Scientist: The target is a DUF4097 family beta strand repeat-containing protein from Deinococcus.

Target sequence: MAPSGARPEALRANTAGGSLFLDLRGAQLDALSIGSGSGQVRLTLPRRSARASVTTASGDITVTADPETAGNLDLRTQTGEVILRVPRSLRLRVRFTDRETLLRSSALPQPTAPQLDVFVDAPSQNFTLEETP

Starting minibinder: MKVLKLKLKLSDKLFLKNLSDIIERLIDAAGDYNGPPLNIRVKIRGDYAHITVETDKYKEIKKEIKKIKKELNN

Co-folded model of the target and the binder:
Amino acid sequence: MAPSGARPEALRANTAGGSLFLDLRGAQLDALSIGSGSGQVRLTLPRRSARASVTTASGDITVTADPETAGNLDLRTQTGEVILRVPRSLRLRVRFTDRETLLRSSALPQPTAPQLDVFVDAPSQNFTLEETP
Amino acid sequence: MKVLKLKLKLSDKLFLKNLSDIIERLIDAAGDYNGPPLNIRVKIRGDYAHITVETDKYKEIKKEIKKIKKELNN
């Protein structure tokens, strides 16, 4: 039996070669599932999402977070470039599949849990972290 | 490439499911796997979702948008 008052379904969008440009700053979503084959995906995260997933085969992935963005983010590609754009103030952890490669709190020296926790399944040379103001 | 716009009111959580279905219908109408890539932009602000489609398949997308608007008004 499904619970009464169930949370909304994930926002889902999948292309083959088409590009997706999603600006979701105005939304509050439980989940996102975005995909493409060779098309590029550009996503501005909602301020709050429990889970977000972006997957391509060869398409490039660019994800932008705001200072208050929180949640879990999976970024997966076989051969595309992955660019994560985060504000300097955001407490960020980036993990690759079999190892942690980056733990950062760029604005404040804090040993606390990450605000945005990112898992990347991509060749490590294809991942770029860009700081925004 | 021509630009088509669709503005949808967000009224409840069922709309988010319908938004996903609407995006998929527009992608399918453009037939993007066999032609030039289309660009779909979605912006959510206040009670509205703003969808912009840049496509060489203007007639197909316009037709699908008309169907979607008819379904939402009924």

All structures and binding effects discussed here are predicted, not measured.

Does Asp32→Pro, in a binder loop, reduce the predicted hold on the target?

Colleague: Yes, the predicted hold is reduced. Asp32 hydrogen-bonds to the backbone of target Ala16, Gly17 and Gly18 and rests against Ala16. Proline's side chain cannot form those bonds, and it finds no lasting contact. The starting design remains the parent.

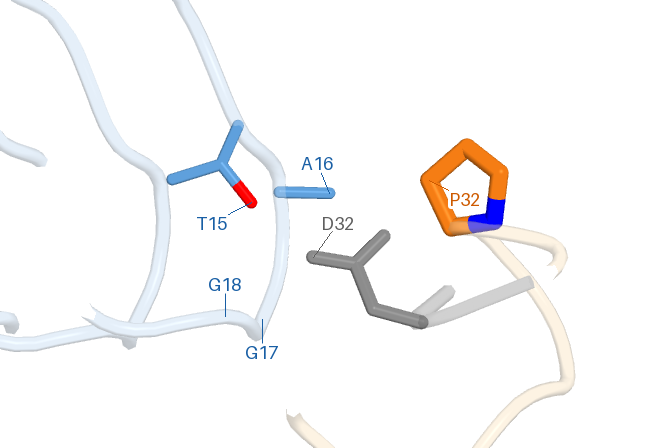
Asp32→Pro, with the old side chain gray, the new one orange, and target Thr15, Ala16, Gly17 and Gly18 blue. These views use one predicted model apiece and draw its polar contacts as dashes; only those that persist from model to model count as bonds in the text.

Scientist: Do Ser20→His and Ile27→Phe, both in the binder's first helix, sacrifice predicted binding strength?

Colleague: Yes, the predicted loss is large. In the parent, Ser20 hydrogen-bonds to the backbone of target Arg12, and Ile27 lies against target Thr15. The mutant cannot be placed reliably on the target. The larger rings may crowd the interface, but neither can be blamed individually.

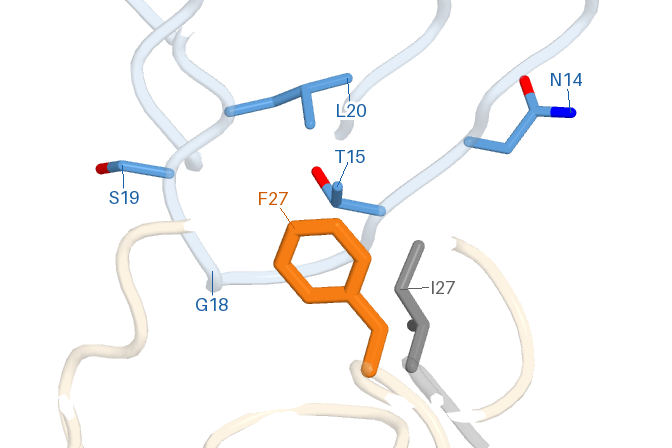
Ile27→Phe, shown with target Asn14, Thr15, Gly18, Ser19 and Leu20.

Scientist: Does Ile27→Leu alone reduce the binder's computed affinity?

Colleague: Yes, computed affinity falls. Both side chains touch target Thr15, so the contacts don't explain the loss. Isoleucine's shape may simply fit better.

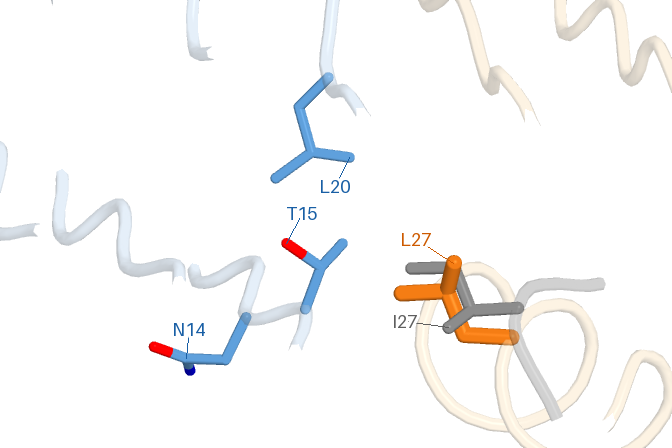
Ile27→Leu, shown with target Asn14, Thr15 and Leu20.

Scientist: Would you expect Ile27→Gln to destabilise the complex?

Colleague: No, predicted stability stays about the same. Glutamine still meets target Thr15, so a polar residue is tolerated here. Binder Asp32 loses its three hydrogen bonds, while binder Asn39 gains one to the backbone of target Ser19, perhaps compensating. The parent keeps isoleucine.

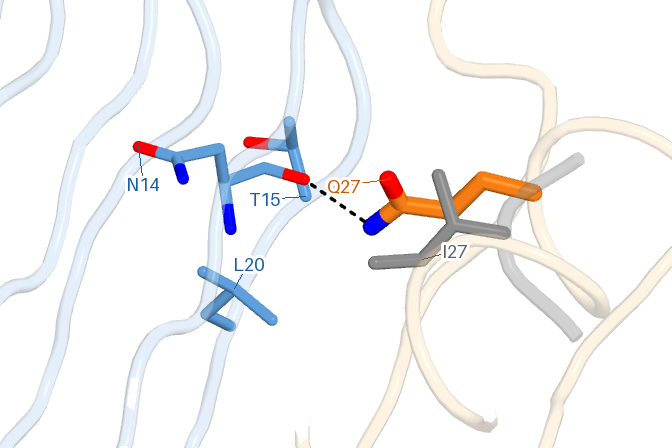
Ile27→Gln, shown with target Asn14, Thr15 and Leu20.

Scientist: Do Lys13→Trp, in a loop, and Arg45→Asp, in the second strand, loosen the binder's modelled hold?

Colleague: Yes, the modelled hold weakens. Lys13 has no steady partner, and tryptophan only grazes target Arg7. Replacing Arg45 removes a salt bridge to target Asp23, and binder Ile44 loses its backbone hydrogen bond to target Gly26. The two aspartates might repel each other, though this mutant doesn't separate the substitutions.

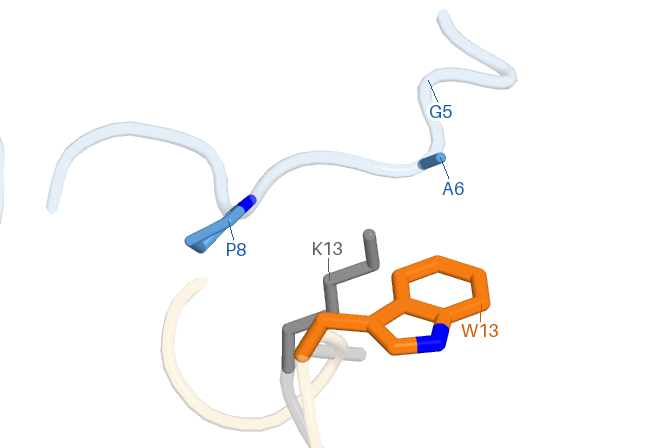
Lys13→Trp, shown with target Gly5, Ala6 and Pro8.

Scientist: Does Leu19→Ile, in the binder's first helix, cost any predicted strength?

Colleague: No, predicted strength is essentially preserved. Either isomer provides a hydrophobic contact with target Leu11, apparently regardless of where it branches. The parent keeps leucine.

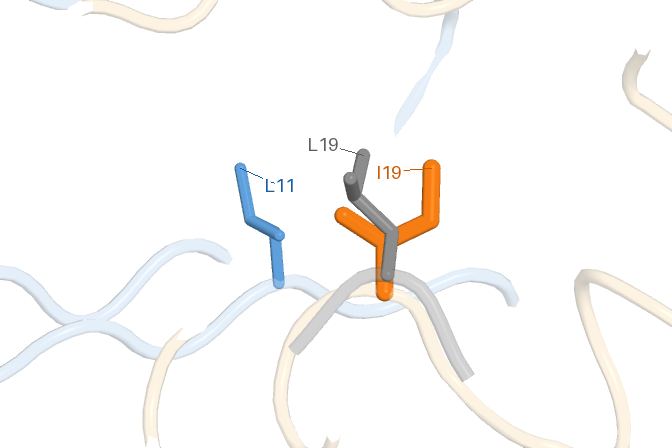
Leu19→Ile, shown with target Leu11.

Scientist: Does Ser20→Tyr reduce the binder's expected affinity?

Colleague: Yes, expected affinity drops. Serine sits against target Arg12 and bonds to its backbone. Tyrosine instead bonds to the backbone of target Gln28 and touches Gln28 and Leu29, and the binder shifts.

Binder Glu24 now reaches target Leu11 and Arg12, and binder Ile27 moves from target Thr15 to Ala13. However, binder Leu19 leaves target Leu11, and binder Ile40 loses its backbone bond to target Ser19. The original arrangement probably needs a small residue here.

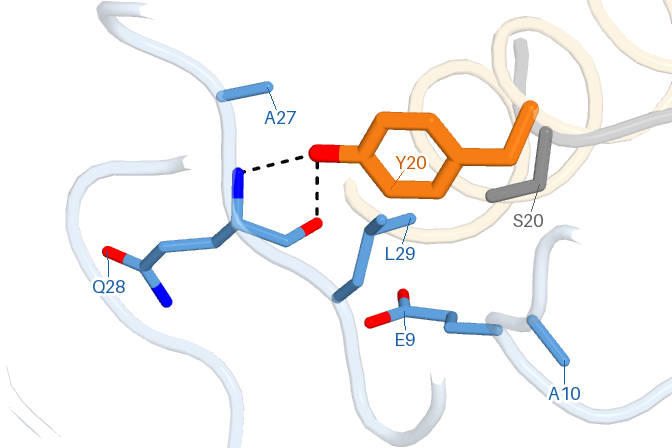
Ser20→Tyr, with the old binder laid onto the new pose, alongside target Glu9, Ala10, Ala27, Gln28 and Leu29.

Scientist: Would you expect Phe15→Arg, in a binder loop, to destabilise the complex?

Colleague: No, the complex is predicted to be stabilised. Phenylalanine has no lasting target contact, whereas arginine forms a salt bridge with target Glu9. Another appears between binder Glu24 and target Arg12. Pairing these charges plausibly explains the gain, and this mutant becomes the parent.

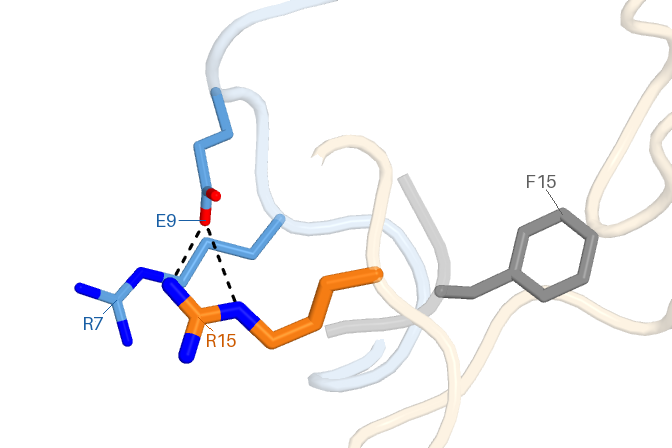
Phe15→Arg, shown with target Arg7 and Glu9.

Scientist: Does Arg41→Phe, in the binder's second strand, reduce the predicted hold?

Colleague: No, the predicted hold becomes firmer. Both residues lie against target Phe21, but an aromatic ring probably offers it a better nonpolar surface than flexible, charged arginine does. The new parent carries Phe41 along with Arg15.

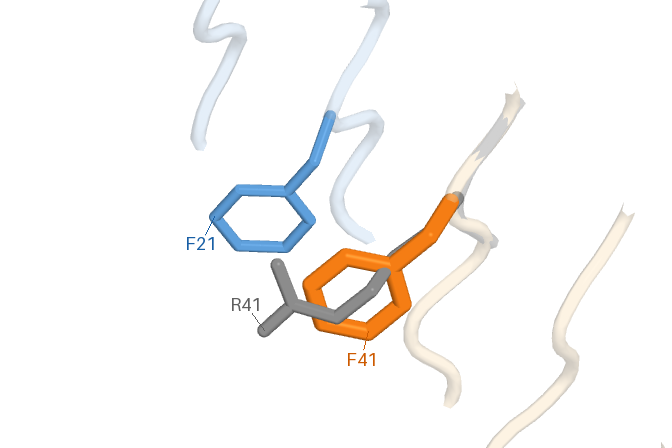
Arg41→Phe, shown with target Phe21.

Scientist: Do Ile40→Leu and Val42→Thr, on that same strand, sacrifice computed binding strength?

Colleague: No, computed strength is about the same. Backbone bonds persist from binder position 40 to target Ser19 and Phe21, and from position 42 to target Phe21 and Asp23. Leucine still touches target Leu20, although the more polar threonine loses valine's contact with target Leu22. Nearby, binder Pro37 gains contact with target Gly17 as binder Leu38 leaves target Gly18. Neither substitution is carried forward.

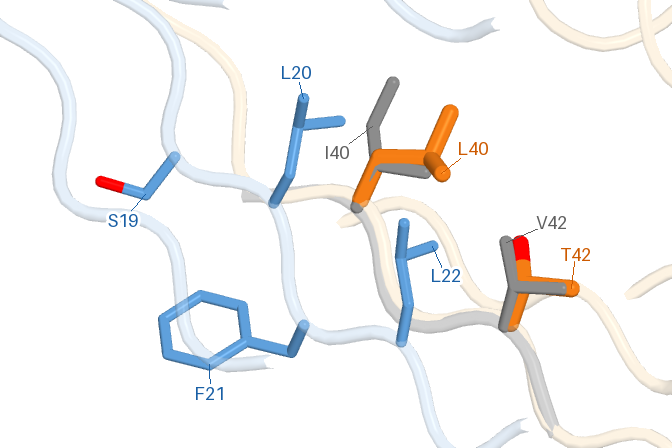
Ile40→Leu and Val42→Thr, shown with target Ser19, Leu20, Phe21 and Leu22.

Scientist: Does Tyr33→Arg, in a binder loop, reduce predicted affinity?

Colleague: No, it leaves predicted affinity roughly as is. Both residues merely brush target Ala16. Binder Ile44 loses its backbone bond to target Gly26 and its packing against Gly26 and Ala27, with no evident net cost. The parent is unchanged.

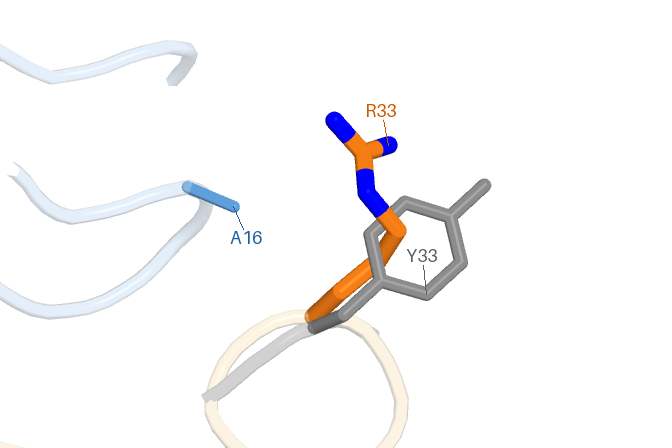
Tyr33→Arg, shown with target Ala16.

Scientist: Would you expect Arg45→Phe in the binder to destabilise the complex?

Colleague: No, stability is expected to stay similar, and the parent keeps arginine. Phenylalanine makes no steady contact, giving up the salt bridge to target Asp23 but also removing a positive charge near target Arg25. Those effects may cancel. The lost bridge alone therefore seems insufficient to explain the earlier mutant containing Asp45.

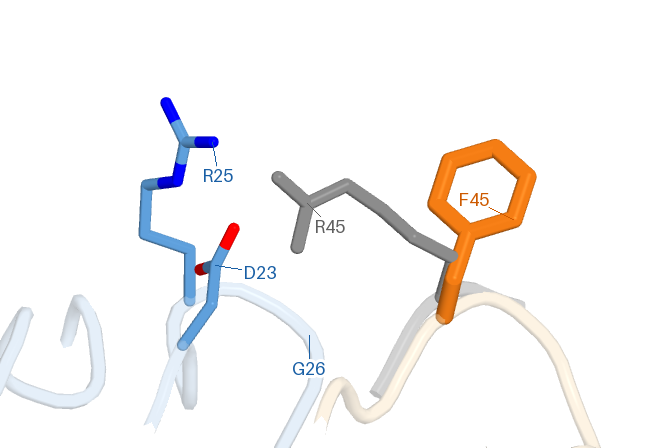
Arg45→Phe, shown with target Asp23, Arg25 and Gly26.

Scientist: Does Ile40→Lys loosen the binder's modelled hold?

Colleague: Yes, the modelled hold is greatly reduced. Lysine keeps the backbone bonds to target Ser19 and Phe21 but loses isoleucine's packing against target Leu20. Binder Leu38 loses both its contact with target Gly18 and its backbone bond to Ser19, and binder Asp32 no longer rests against target Ala16. A charge beside this hydrophobic patch probably unsettles the neighbouring strand pairing.

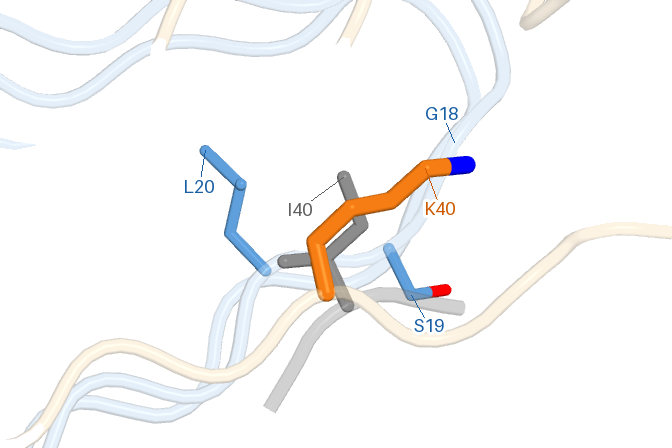
Ile40→Lys, shown with target Gly18, Ser19 and Leu20.

Scientist: Do Lys17→Trp, in the binder's first helix, and Asp32→Thr sacrifice predicted strength?

Colleague: Yes, predicted strength falls sharply. Lys17 only skims target Ala10 and Arg12, while Trp17 lies against target Arg7 and forms a backbone bond with Ala10. Threonine, however, loses all of aspartate's contacts with target Thr15 through Gly18. Binder Leu38, Ile40 and Ile44 also lose packing against target Gly18, Leu20 and Leu24, respectively. The proline mutant makes losing Asp32 a plausible cause, but tryptophan may contribute.

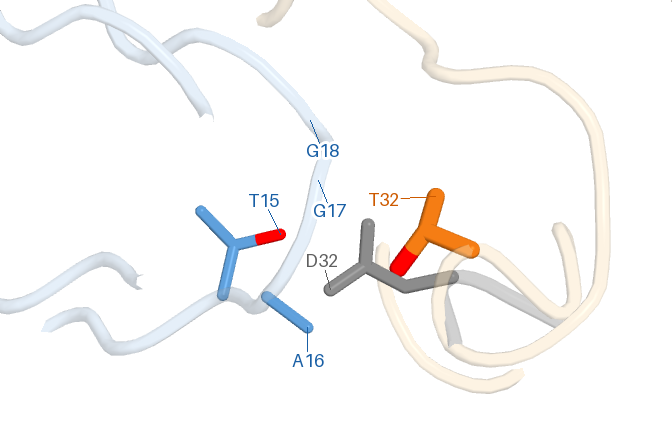
Asp32→Thr, shown with target Thr15, Ala16, Gly17 and Gly18.

Scientist: Do Leu16→Ala and Ile27→Leu, in the first helix, reduce the binder's computed affinity?

Colleague: Yes, computed affinity declines. Leu16 touches target Glu9 and Leu29, and its backbone bonds to Glu9. The shorter alanine touches only target Ala10. Leu27 retains contact with target Thr15, but that substitution is unfavorable by itself in the starting design, so alanine's share is uncertain.

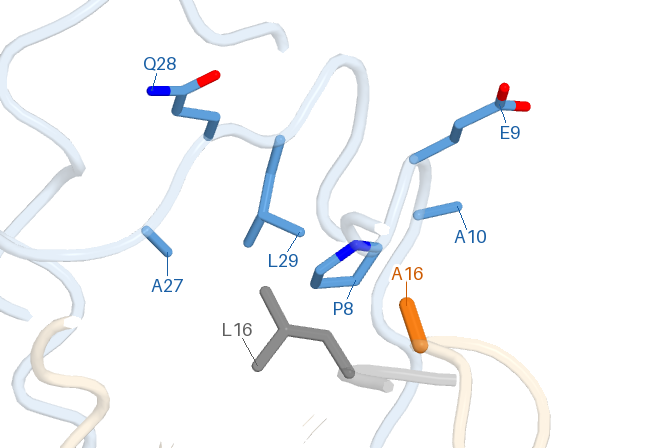
Leu16→Ala, shown with target Pro8, Glu9, Ala10, Ala27, Gln28 and Leu29.

Scientist: Would you expect Ile40→Tyr in the binder to destabilise the complex?

Colleague: Yes, the complex is predicted to be less stable. Tyrosine preserves the backbone bonds and the contact with target Leu20, and also reaches target Thr15, while binder Leu38 loses contact with target Gly18. That contact also disappears without penalty in the mutant containing Leu40, so it is not a sufficient explanation. Tyrosine may be too bulky or polar here.

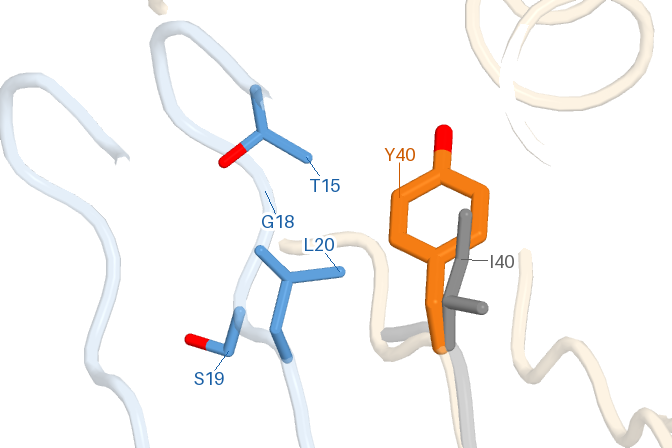
Ile40→Tyr, shown with target Thr15, Gly18, Ser19 and Leu20.

Scientist: Do Tyr33→Arg and Leu38→Phe, the latter in the second strand, reduce the binder's predicted hold?

Colleague: No, the predicted hold becomes firmer, and both are kept. Phe38 retains the backbone bond to target Ser19 and the contact with Gly18, and its larger side chain also reaches target Thr15, although binder Ile40 loses contact with target Leu20. Arg33 still only brushes target Ala16. Since Tyr33→Arg alone changes little in the same parent, phenylalanine probably supplies the gain.

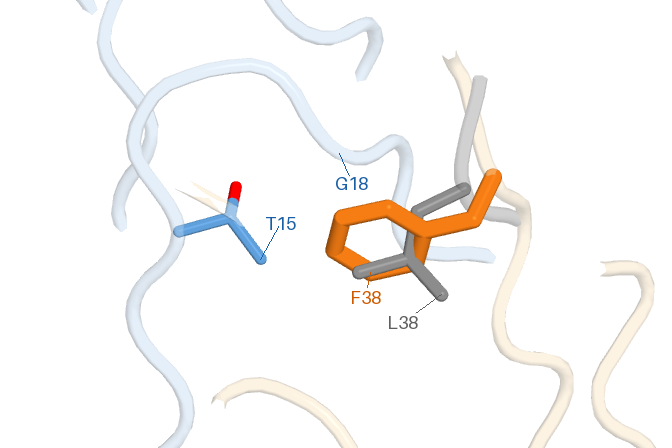
Leu38→Phe, shown with target Thr15 and Gly18.

Scientist: Which design is best overall?

Colleague: That last mutant, which combines Phe15→Arg, Tyr33→Arg, Leu38→Phe and Arg41→Phe. It is predicted to bind far better than the starting design, and its interface is modelled with confidence.

Final sequence: MKVLKLKLKLSDKLRLKNLSDIIERLIDAAGDRNGPPFNIFVKIRGDYAHITVETDKYKEIKKEIKKIKKELNN

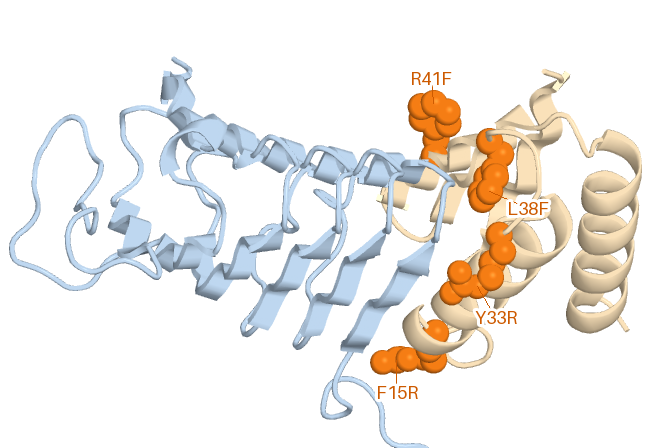
The final complex, with the target pale blue, the binder pale orange, and side chains that differ from the start as orange spheres.

Scientist: What does this target want from a binder?

Colleague: The predictions favor a binder strand whose positions 38, 40, 42 and 44 pair with the backbone of target Ser19, Phe21, Asp23 and Gly26. Along it, they favor phenylalanine at 38 against target Thr15 and Gly18, phenylalanine at 41 against target Phe21, and a medium-sized aliphatic residue at 40.

Elsewhere in the binder, they favor Asp32 for bonding to the target's Ala16–Gly18 loop, a small serine at 20, and hydrophobic residues at 19 and probably 16, facing target Leu11 and Leu29. Complementary charges complete the modelled interface: binder Arg15 pairs with target Glu9, and binder Asp21 and Glu24 with target Arg12.

They disfavor lysine or tyrosine at binder position 40, tyrosine at 20, proline and possibly threonine at 32, and leucine at 27, although glutamine is tolerated there. Added bulk seems useful only where it fits the existing arrangement, since extra contacts alone do not ensure better predicted binding.